The starting design is a nanobody (VHH) of 121 residues, modelled against a bacterial DsrE/DsrF-like family protein, where it lies across a helical surface and the neighbouring loops. All structures and binding effects described here are computed, and none comes from measurement.

Target sequence: MTDPITFTRHATILSSNIMQDTAILFTNEGLGQADRALRLKLAENFLLTLVENDTPPKSILFYGDGVKLCIVGSNCIDALLLLQEAGVPLILCRTCLEYYGLIDRVVVGQIGNMLQITEAMKSAGKVITV

Starting nanobody: QVQLVESGGGLVQAGGSLRLSCAASGYRFHLYAVGWFRQAPGKEREGVAAMKGLSGSTLYADSVKGRFTISRDKGKNTVYLQMDSLKPEDTATYYCAAGPGRIYEESFTHWGQGTQVTVSS

Computed backbone of the complex, before any changes:
Amino acid sequence: MTDPITFTRHATILSSNIMQDTAILFTNEGLGQADRALRLKLAENFLLTLVENDTPPKSILFYGDGVKLCIVGSNCIDALLLLQEAGVPLILCRTCLEYYGLIDRVVVGQIGNMLQITEAMKSAGKVITV
Amino acid sequence: QVQLVESGGGLVQAGGSLRLSCAASGYRFHLYAVGWFRQAPGKEREGVAAMKGLSGSTLYADSVKGRFTISRDKGKNTVYLQMDSLKPEDTATYYCAAGPGRIYEESFTHWGQGTQVTVSS
Repeated sequence: MTDPITFTRHATILSSNIMQDTAILFTNEGLGQADRALRLKLAENFLLTLVENDTPPKSILFYGDGVKLCIVGSNCIDALLLLQEAGVPLILCRTCLEYYGLIDRVVVGQIGNMLQITEAMKSAGKVITV
Repeated sequence: QVQLVESGGGLVQAGGSLRLSCAASGYRFHLYAVGWFRQAPGKEREGVAAMKGLSGSTLYADSVKGRFTISRDKGKNTVYLQMDSLKPEDTATYYCAAGPGRIYEESFTHWGQGTQVTVSS
């Protein structure tokens, strides 16, 4: 095994498969069933593991309470900023943000509509709701 | 915004050692993957060593394995490349780089200006 994965575009293409075709969907402020503090800690941890994944997700989508992870004060902002810098599309539901009065508090991601979110889900090979 | 400044380059005899340093600044820099790349005149830039920010996992080019070591100072946002058993073929401009997680070349989005390493026979 010489240098098949040593910083080249070809190695990245050959190694990226399942996750690159996956959309991650947050519908909740957090991950799993637990007290709010634990759900939020788990969401941060999960997002940080995606930061270092060799094959980042195709997109991360947020509706319902999930949009709250992307507003000022969220413990997930650092991880989400890194994912956005890495080129991962982060799409937030405008209707949800408007309902909660949070439009002006968004600090990461792009505000989209349900058509954009639906198209992101349809075009992914897999959607994982977390 | 991440900023990177390399130092420690110079002229060294074959078989010698040299330690490169990269002083970094930026919000939450410890979360970034870091790496060293090099470019000799007339050649394409190539990866030398890289390290993930969270896990600390490392990757080395086959041509430098066992001779070069990437490390980082936990307290100071400093990245090092220890270069031992240097060969004339290691002569190049060495660049420090950082990126938001993955350690492939296209994932590194911040680059230093480079420091020259020259290994004489």

Numbering is sequential along each chain and follows no antibody scheme. Target residues are marked as such, and all others belong to the nanobody. CDR1 rests on the target's helical Asp78, Leu82 and Glu85, while CDR2 gathers around target Glu52. CDR3 stretches from target Glu85 past the loop at target Asp54 to target Phe7, which framework Phe37 also touches. Each step alters the template, meaning the best design so far.

The first step, Gly101Arg, replaces a CDR3 glycine that only grazes target Val51 and Glu52. Introduced into the template, it produces a large predicted loss in binding. No reliable pose emerges, perhaps because the loop lies too close to the target to admit a long side chain.

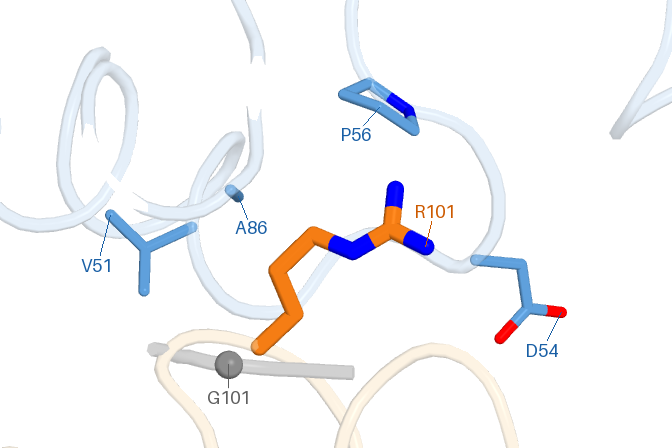
Gly101Arg near target Val51, Asp54, Pro56 and Ala86, with the old side chain gray, the new one orange and target residues blue. Only one of the repeated predictions is pictured each time, with dashes for its possible hydrogen bonds; the discussion ignores those that don't recur across predictions.

Tyr104His changes a CDR3 tyrosine that lies against target Asp54 and hydrogen-bonds to it. For this substitution, predicted binding is about steady. The histidine makes no lasting contact, which suggests that the tyrosine's interactions add little at this stage. The template keeps Tyr104.

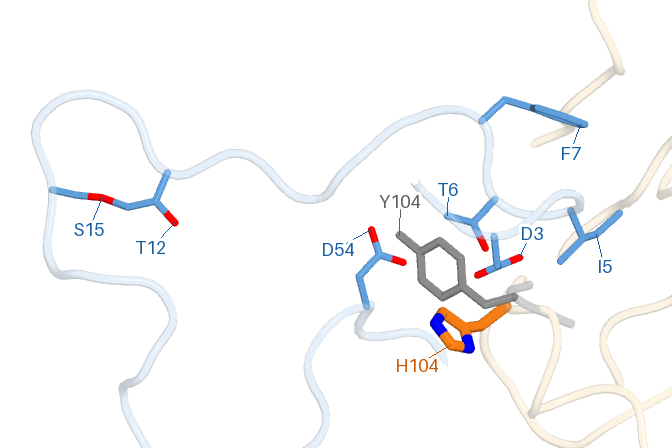
Tyr104His with target Thr6, Phe7 and Asp54 among the residues drawn.

Gly53Arg adds a side chain in CDR2, where the glycine backbone hydrogen-bonds to target Glu52. Predicted binding deteriorates sharply versus the template. The complex cannot be placed with confidence. Although arginine complements glutamate in charge, this turn probably needs the small size or backbone freedom of glycine.

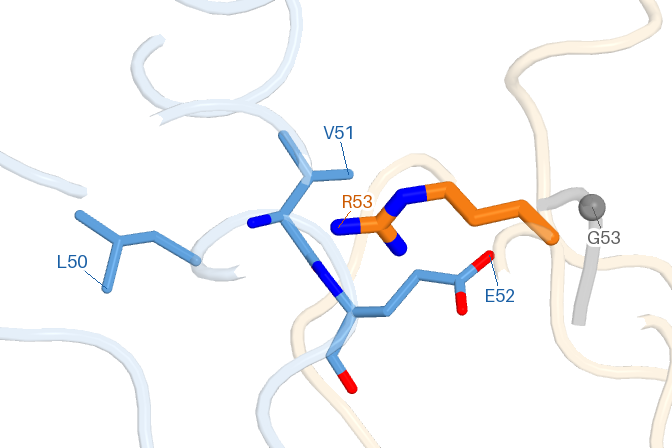
Gly53Arg, laid onto the earlier design's pose, beside target Leu50, Val51 and Glu52.

Tyr27Lys replaces a CDR1 tyrosine in marginal contact with target Asp78. The substitution produces a predicted gain in binding and enters the template. Lysine itself finds no stable partner, but Arg28 now packs against target Leu82, Leu31 against target Leu48, and Tyr104 against target Phe7. The benefit may be indirect, with removal of the ring letting the loops settle.

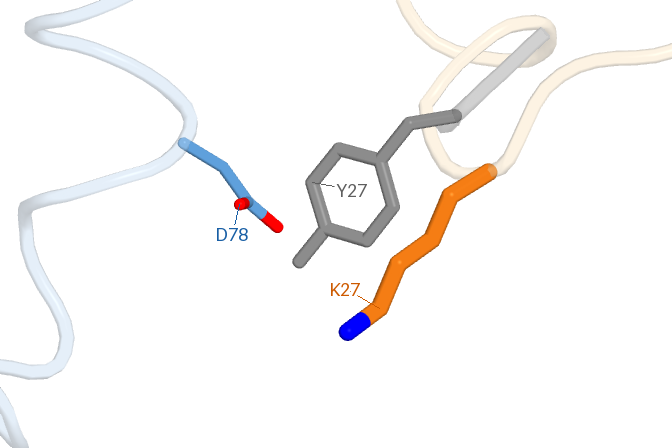
Tyr27Lys beside target Asp78.

Ala50Trp enlarges a CDR2 residue that touches target Phe7 in the starting design but has no persistent contact in the current template. For this variant, predicted binding is much lower. No dependable pose is found, plausibly because the indole crowds the space that target Phe7 occupies between Phe37 and Leu59.

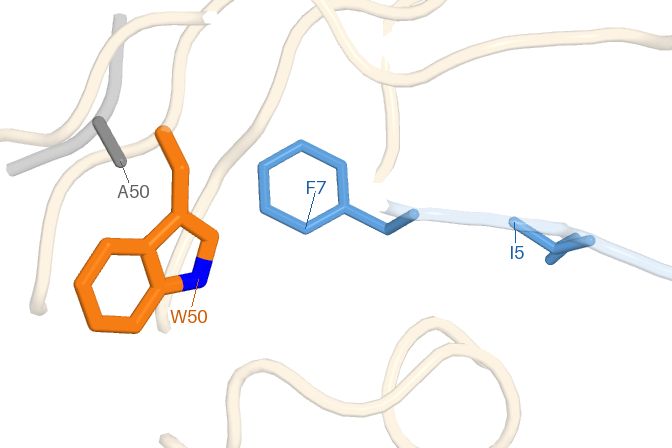
Ala50Trp near target Ile5 and Phe7.

Arg28Leu removes a CDR1 arginine that forms a salt bridge with target Asp78 and packs against both it and target Leu82. Predicted binding deteriorates relative to the template. Leucine touches target Asp78, Leu81 and Leu82, but the salt bridge is gone and Tyr32 no longer packs on target Glu85. Added hydrophobic contact apparently fails to repay the lost charge pair.

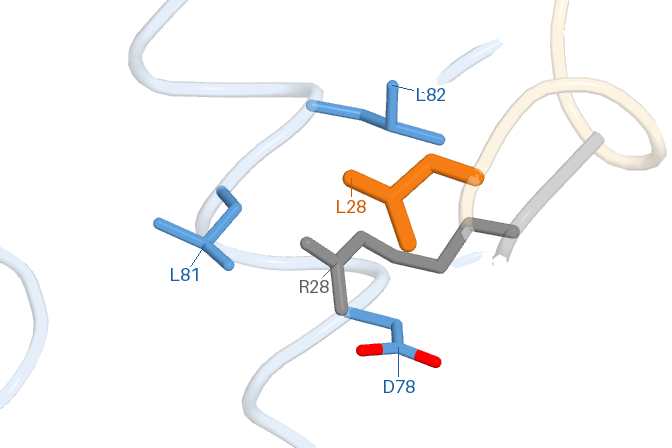
Arg28Leu with target Asp78, Leu81 and Leu82.

Leu31Glu puts a charge on a CDR1 position that rests against target Leu48. It produces a large loss in predicted binding. The model yields no trustworthy pose. A carboxylate is likely a poor match for this leucine-lined patch, with acidic target Asp78 also nearby.

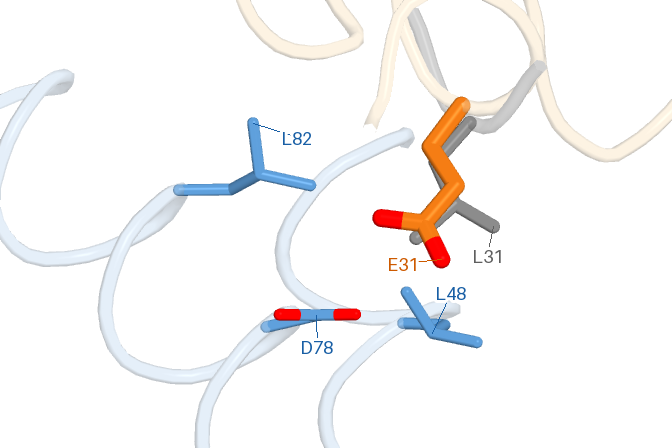
Leu31Glu with target Leu48, Asp78 and Leu82.

Glu106Asp shortens a CDR3 side chain that brushes target Phe7 and Thr8. Here predicted binding is higher, and the substitution is carried forward. The aspartate has no regular contact with the target, and Tyr104 loses its packing on target Phe7, so the contacts do not explain the gain.

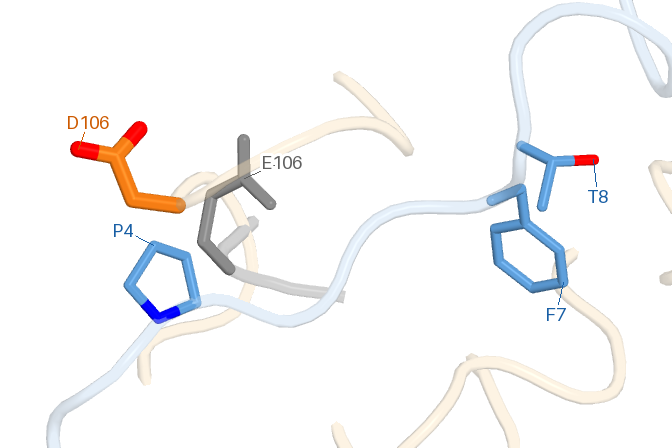
Glu106Asp near target Pro4, Phe7 and Thr8.

Tyr32Phe removes the hydroxyl from a CDR1 tyrosine that packs against target Leu82 and Glu85 and hydrogen-bonds to the latter. Binding is predicted to deteriorate greatly. No convincing pose remains. Since the ring is preserved, the result points to the hydroxyl, and probably its bond to target Glu85, as an anchor.

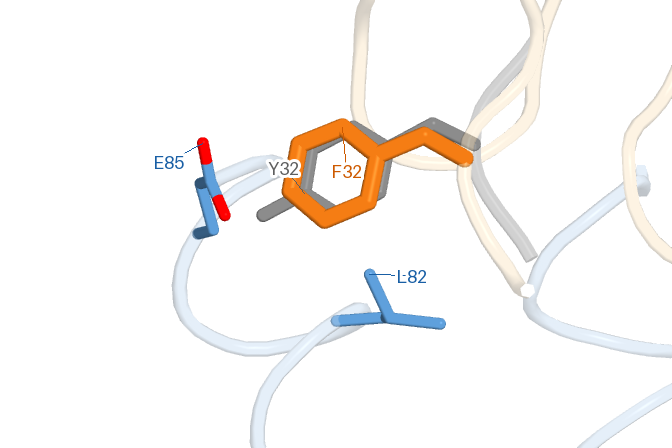
Tyr32Phe with target Leu82 and Glu85.

Arg28Asn returns to the arginine that pairs with target Asp78 and leans on target Leu82. Introduced into the template, it produces a predicted loss in binding. Asparagine touches and hydrogen-bonds to target Asp78, while the pose shifts and Tyr104 picks up target Arg9. As neither leucine nor asparagine matches arginine, the position seems to need its positive charge, its reach, or both.

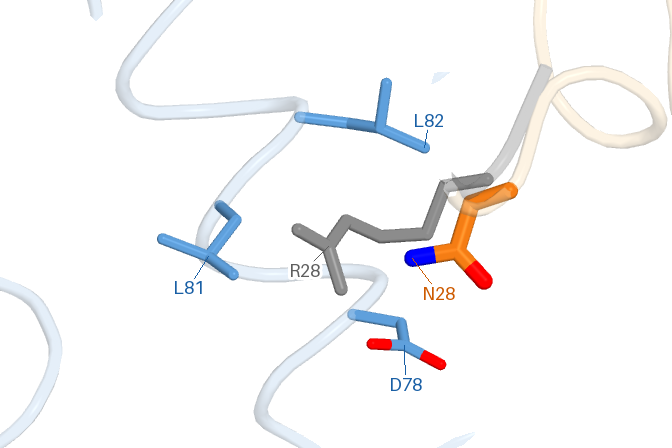
Arg28Asn with target Asp78, Leu81 and Leu82.

Lys27Asn + His30Asp + Leu54Val alters two CDR1 residues without sustained contacts, and a CDR2 leucine that packs against target Leu48 and Glu52 while bonding to the latter through its backbone. For this combination, predicted binding is higher, and all three join the template. Asn27 hydrogen-bonds to target Asp78, whereas Asp30 has no stable contact. Val54 keeps both interactions with target Glu52 but no longer reaches target Leu48. Elsewhere, Tyr104 gains target Thr8 and Arg9, and Arg28 loses target Leu82. The new hydrogen bond may help, but no single substitution can be credited.

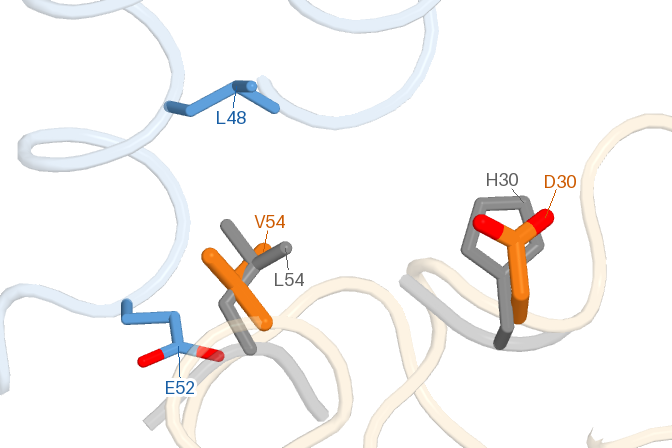
Leu54Val and His30Asp with target Leu48 and Glu52.

Arg102Trp replaces a CDR3 arginine lying along target Asn53, Asp54 and Pro56. Predicted binding falls far below that of the template. Tryptophan makes only glancing contact with target Asp54. Phe37 loses target Phe7, Tyr104 loses target Thr8, and the backbone bond from Gly53 to target Glu52 disappears. A rigid ring probably cannot follow this polar, acidic loop as arginine does, and the disturbance seems to spread.

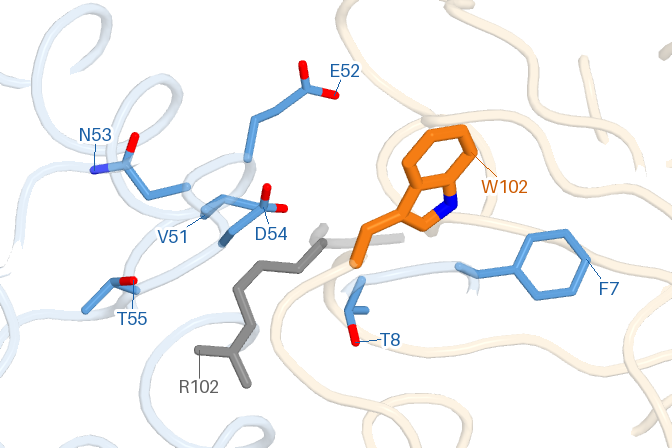
Arg102Trp with target Phe7, Glu52, Asn53 and Asp54 among the residues drawn.

Leu31Ile exchanges the leucine, now packed against target Leu48 and Leu82, for its isomer. This produces a large predicted loss in binding. Isoleucine keeps both contacts and adds target Asp78, but Tyr32 loses its hydrogen bond to target Glu85. Branching near the backbone may displace that neighbour. Taken with the glutamate result, this suggests that the site needs the shape of leucine as well as its hydrophobicity.

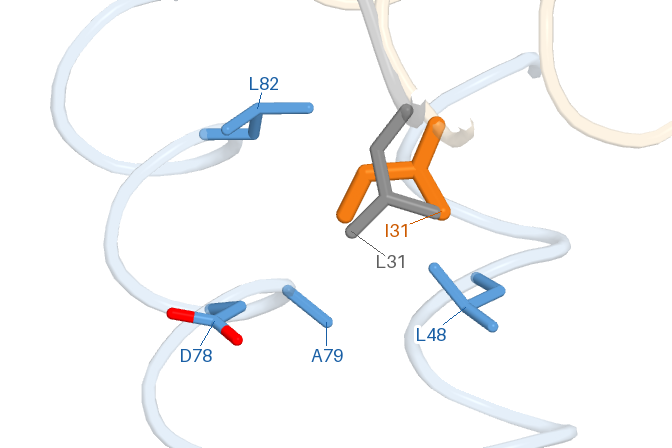
Leu31Ile with target Leu48, Asp78, Ala79 and Leu82.

Ser55Arg + Leu59Ile + Asp106Tyr changes a CDR2 serine that hydrogen-bonds to target Glu52 through both backbone and side chain, a CDR2 leucine against target Phe7, and a CDR3 aspartate skimming target Thr6. For the three together, predicted binding is much lower. Arg55 keeps the backbone bond but trades the side-chain bond for packing. Ile59 still meets target Phe7, Tyr106 just reaches target Thr12, and Tyr104 loses target Thr8. Losing the serine hydroxyl is one possible cause, though the three effects cannot be separated.

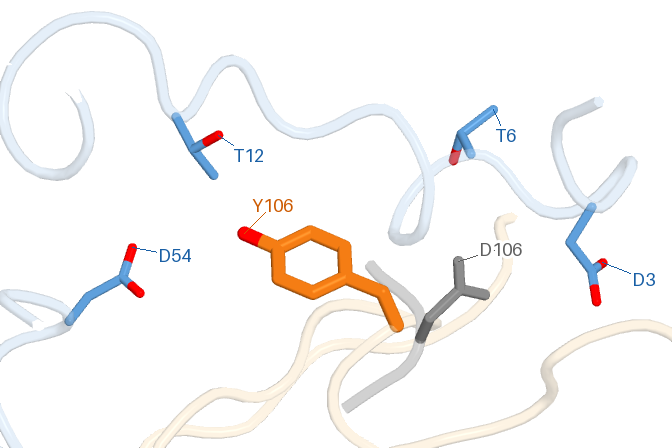
Asp106Tyr with target Asp3, Thr6, Thr12 and Asp54.

Pro100Val replaces a CDR3 proline seated on target Leu82, Glu85 and Ala86. Predicted binding deteriorates versus the template. Valine retains all three contacts, but Arg102 loses target Asn53. Proline may therefore contribute by holding the loop in shape.

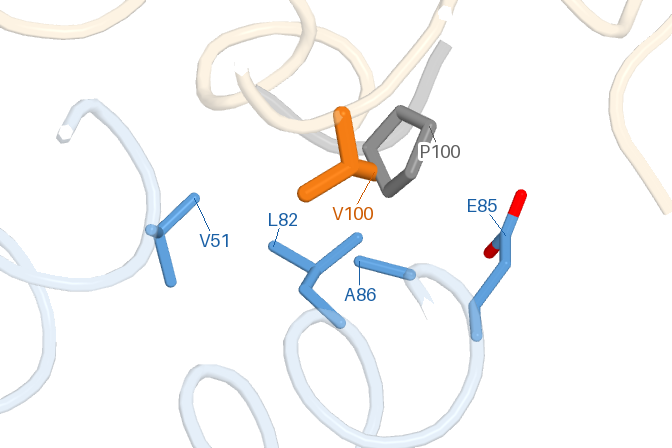
Pro100Val with target Val51, Leu82, Glu85 and Ala86.

The best design overall differs from the start by Tyr27Asn + His30Asp + Leu54Val + Glu106Asp. It is predicted to bind far better than the starting nanobody, although confidence in its modelled interface is only moderate.

Final nanobody: QVQLVESGGGLVQAGGSLRLSCAASGNRFDLYAVGWFRQAPGKEREGVAAMKGVSGSTLYADSVKGRFTISRDKGKNTVYLQMDSLKPEDTATYYCAAGPGRIYEDSFTHWGQGTQVTVSS

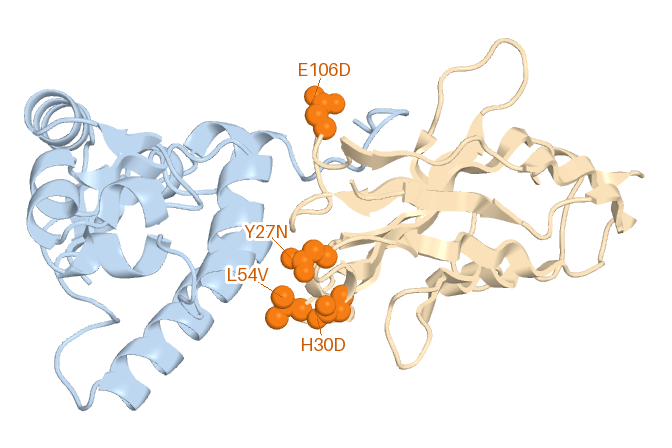
The whole final complex, with the target pale blue, the nanobody pale orange and the side chains that differ from the start as orange spheres.

On the helical surface of this target, the predictions favor an arginine at position 28 to pair with target Asp78, a leucine at 31 against target Leu48 and Leu82, and a tyrosine at 32 to hydrogen-bond to target Glu85, with proline at 100 alongside. Target Glu52 is held by Lys52 and the backbone of residues 53 to 55, with glycine preferred at 53. The adjoining target loop suits a long, flexible Arg102. Target Phe7 lies against Phe37, Ala50 and Leu59 and forms a backbone bond with Glu105. Positions 27, 30, 54, 104 and 106 allow some change, with polar residues at 27 and aspartate at 106 appearing in the improved designs. The predictions argue against bulk at 50, 53 and 101, a large aromatic at 102, a neutral residue at 28, and even conservative replacements at 31 and 32.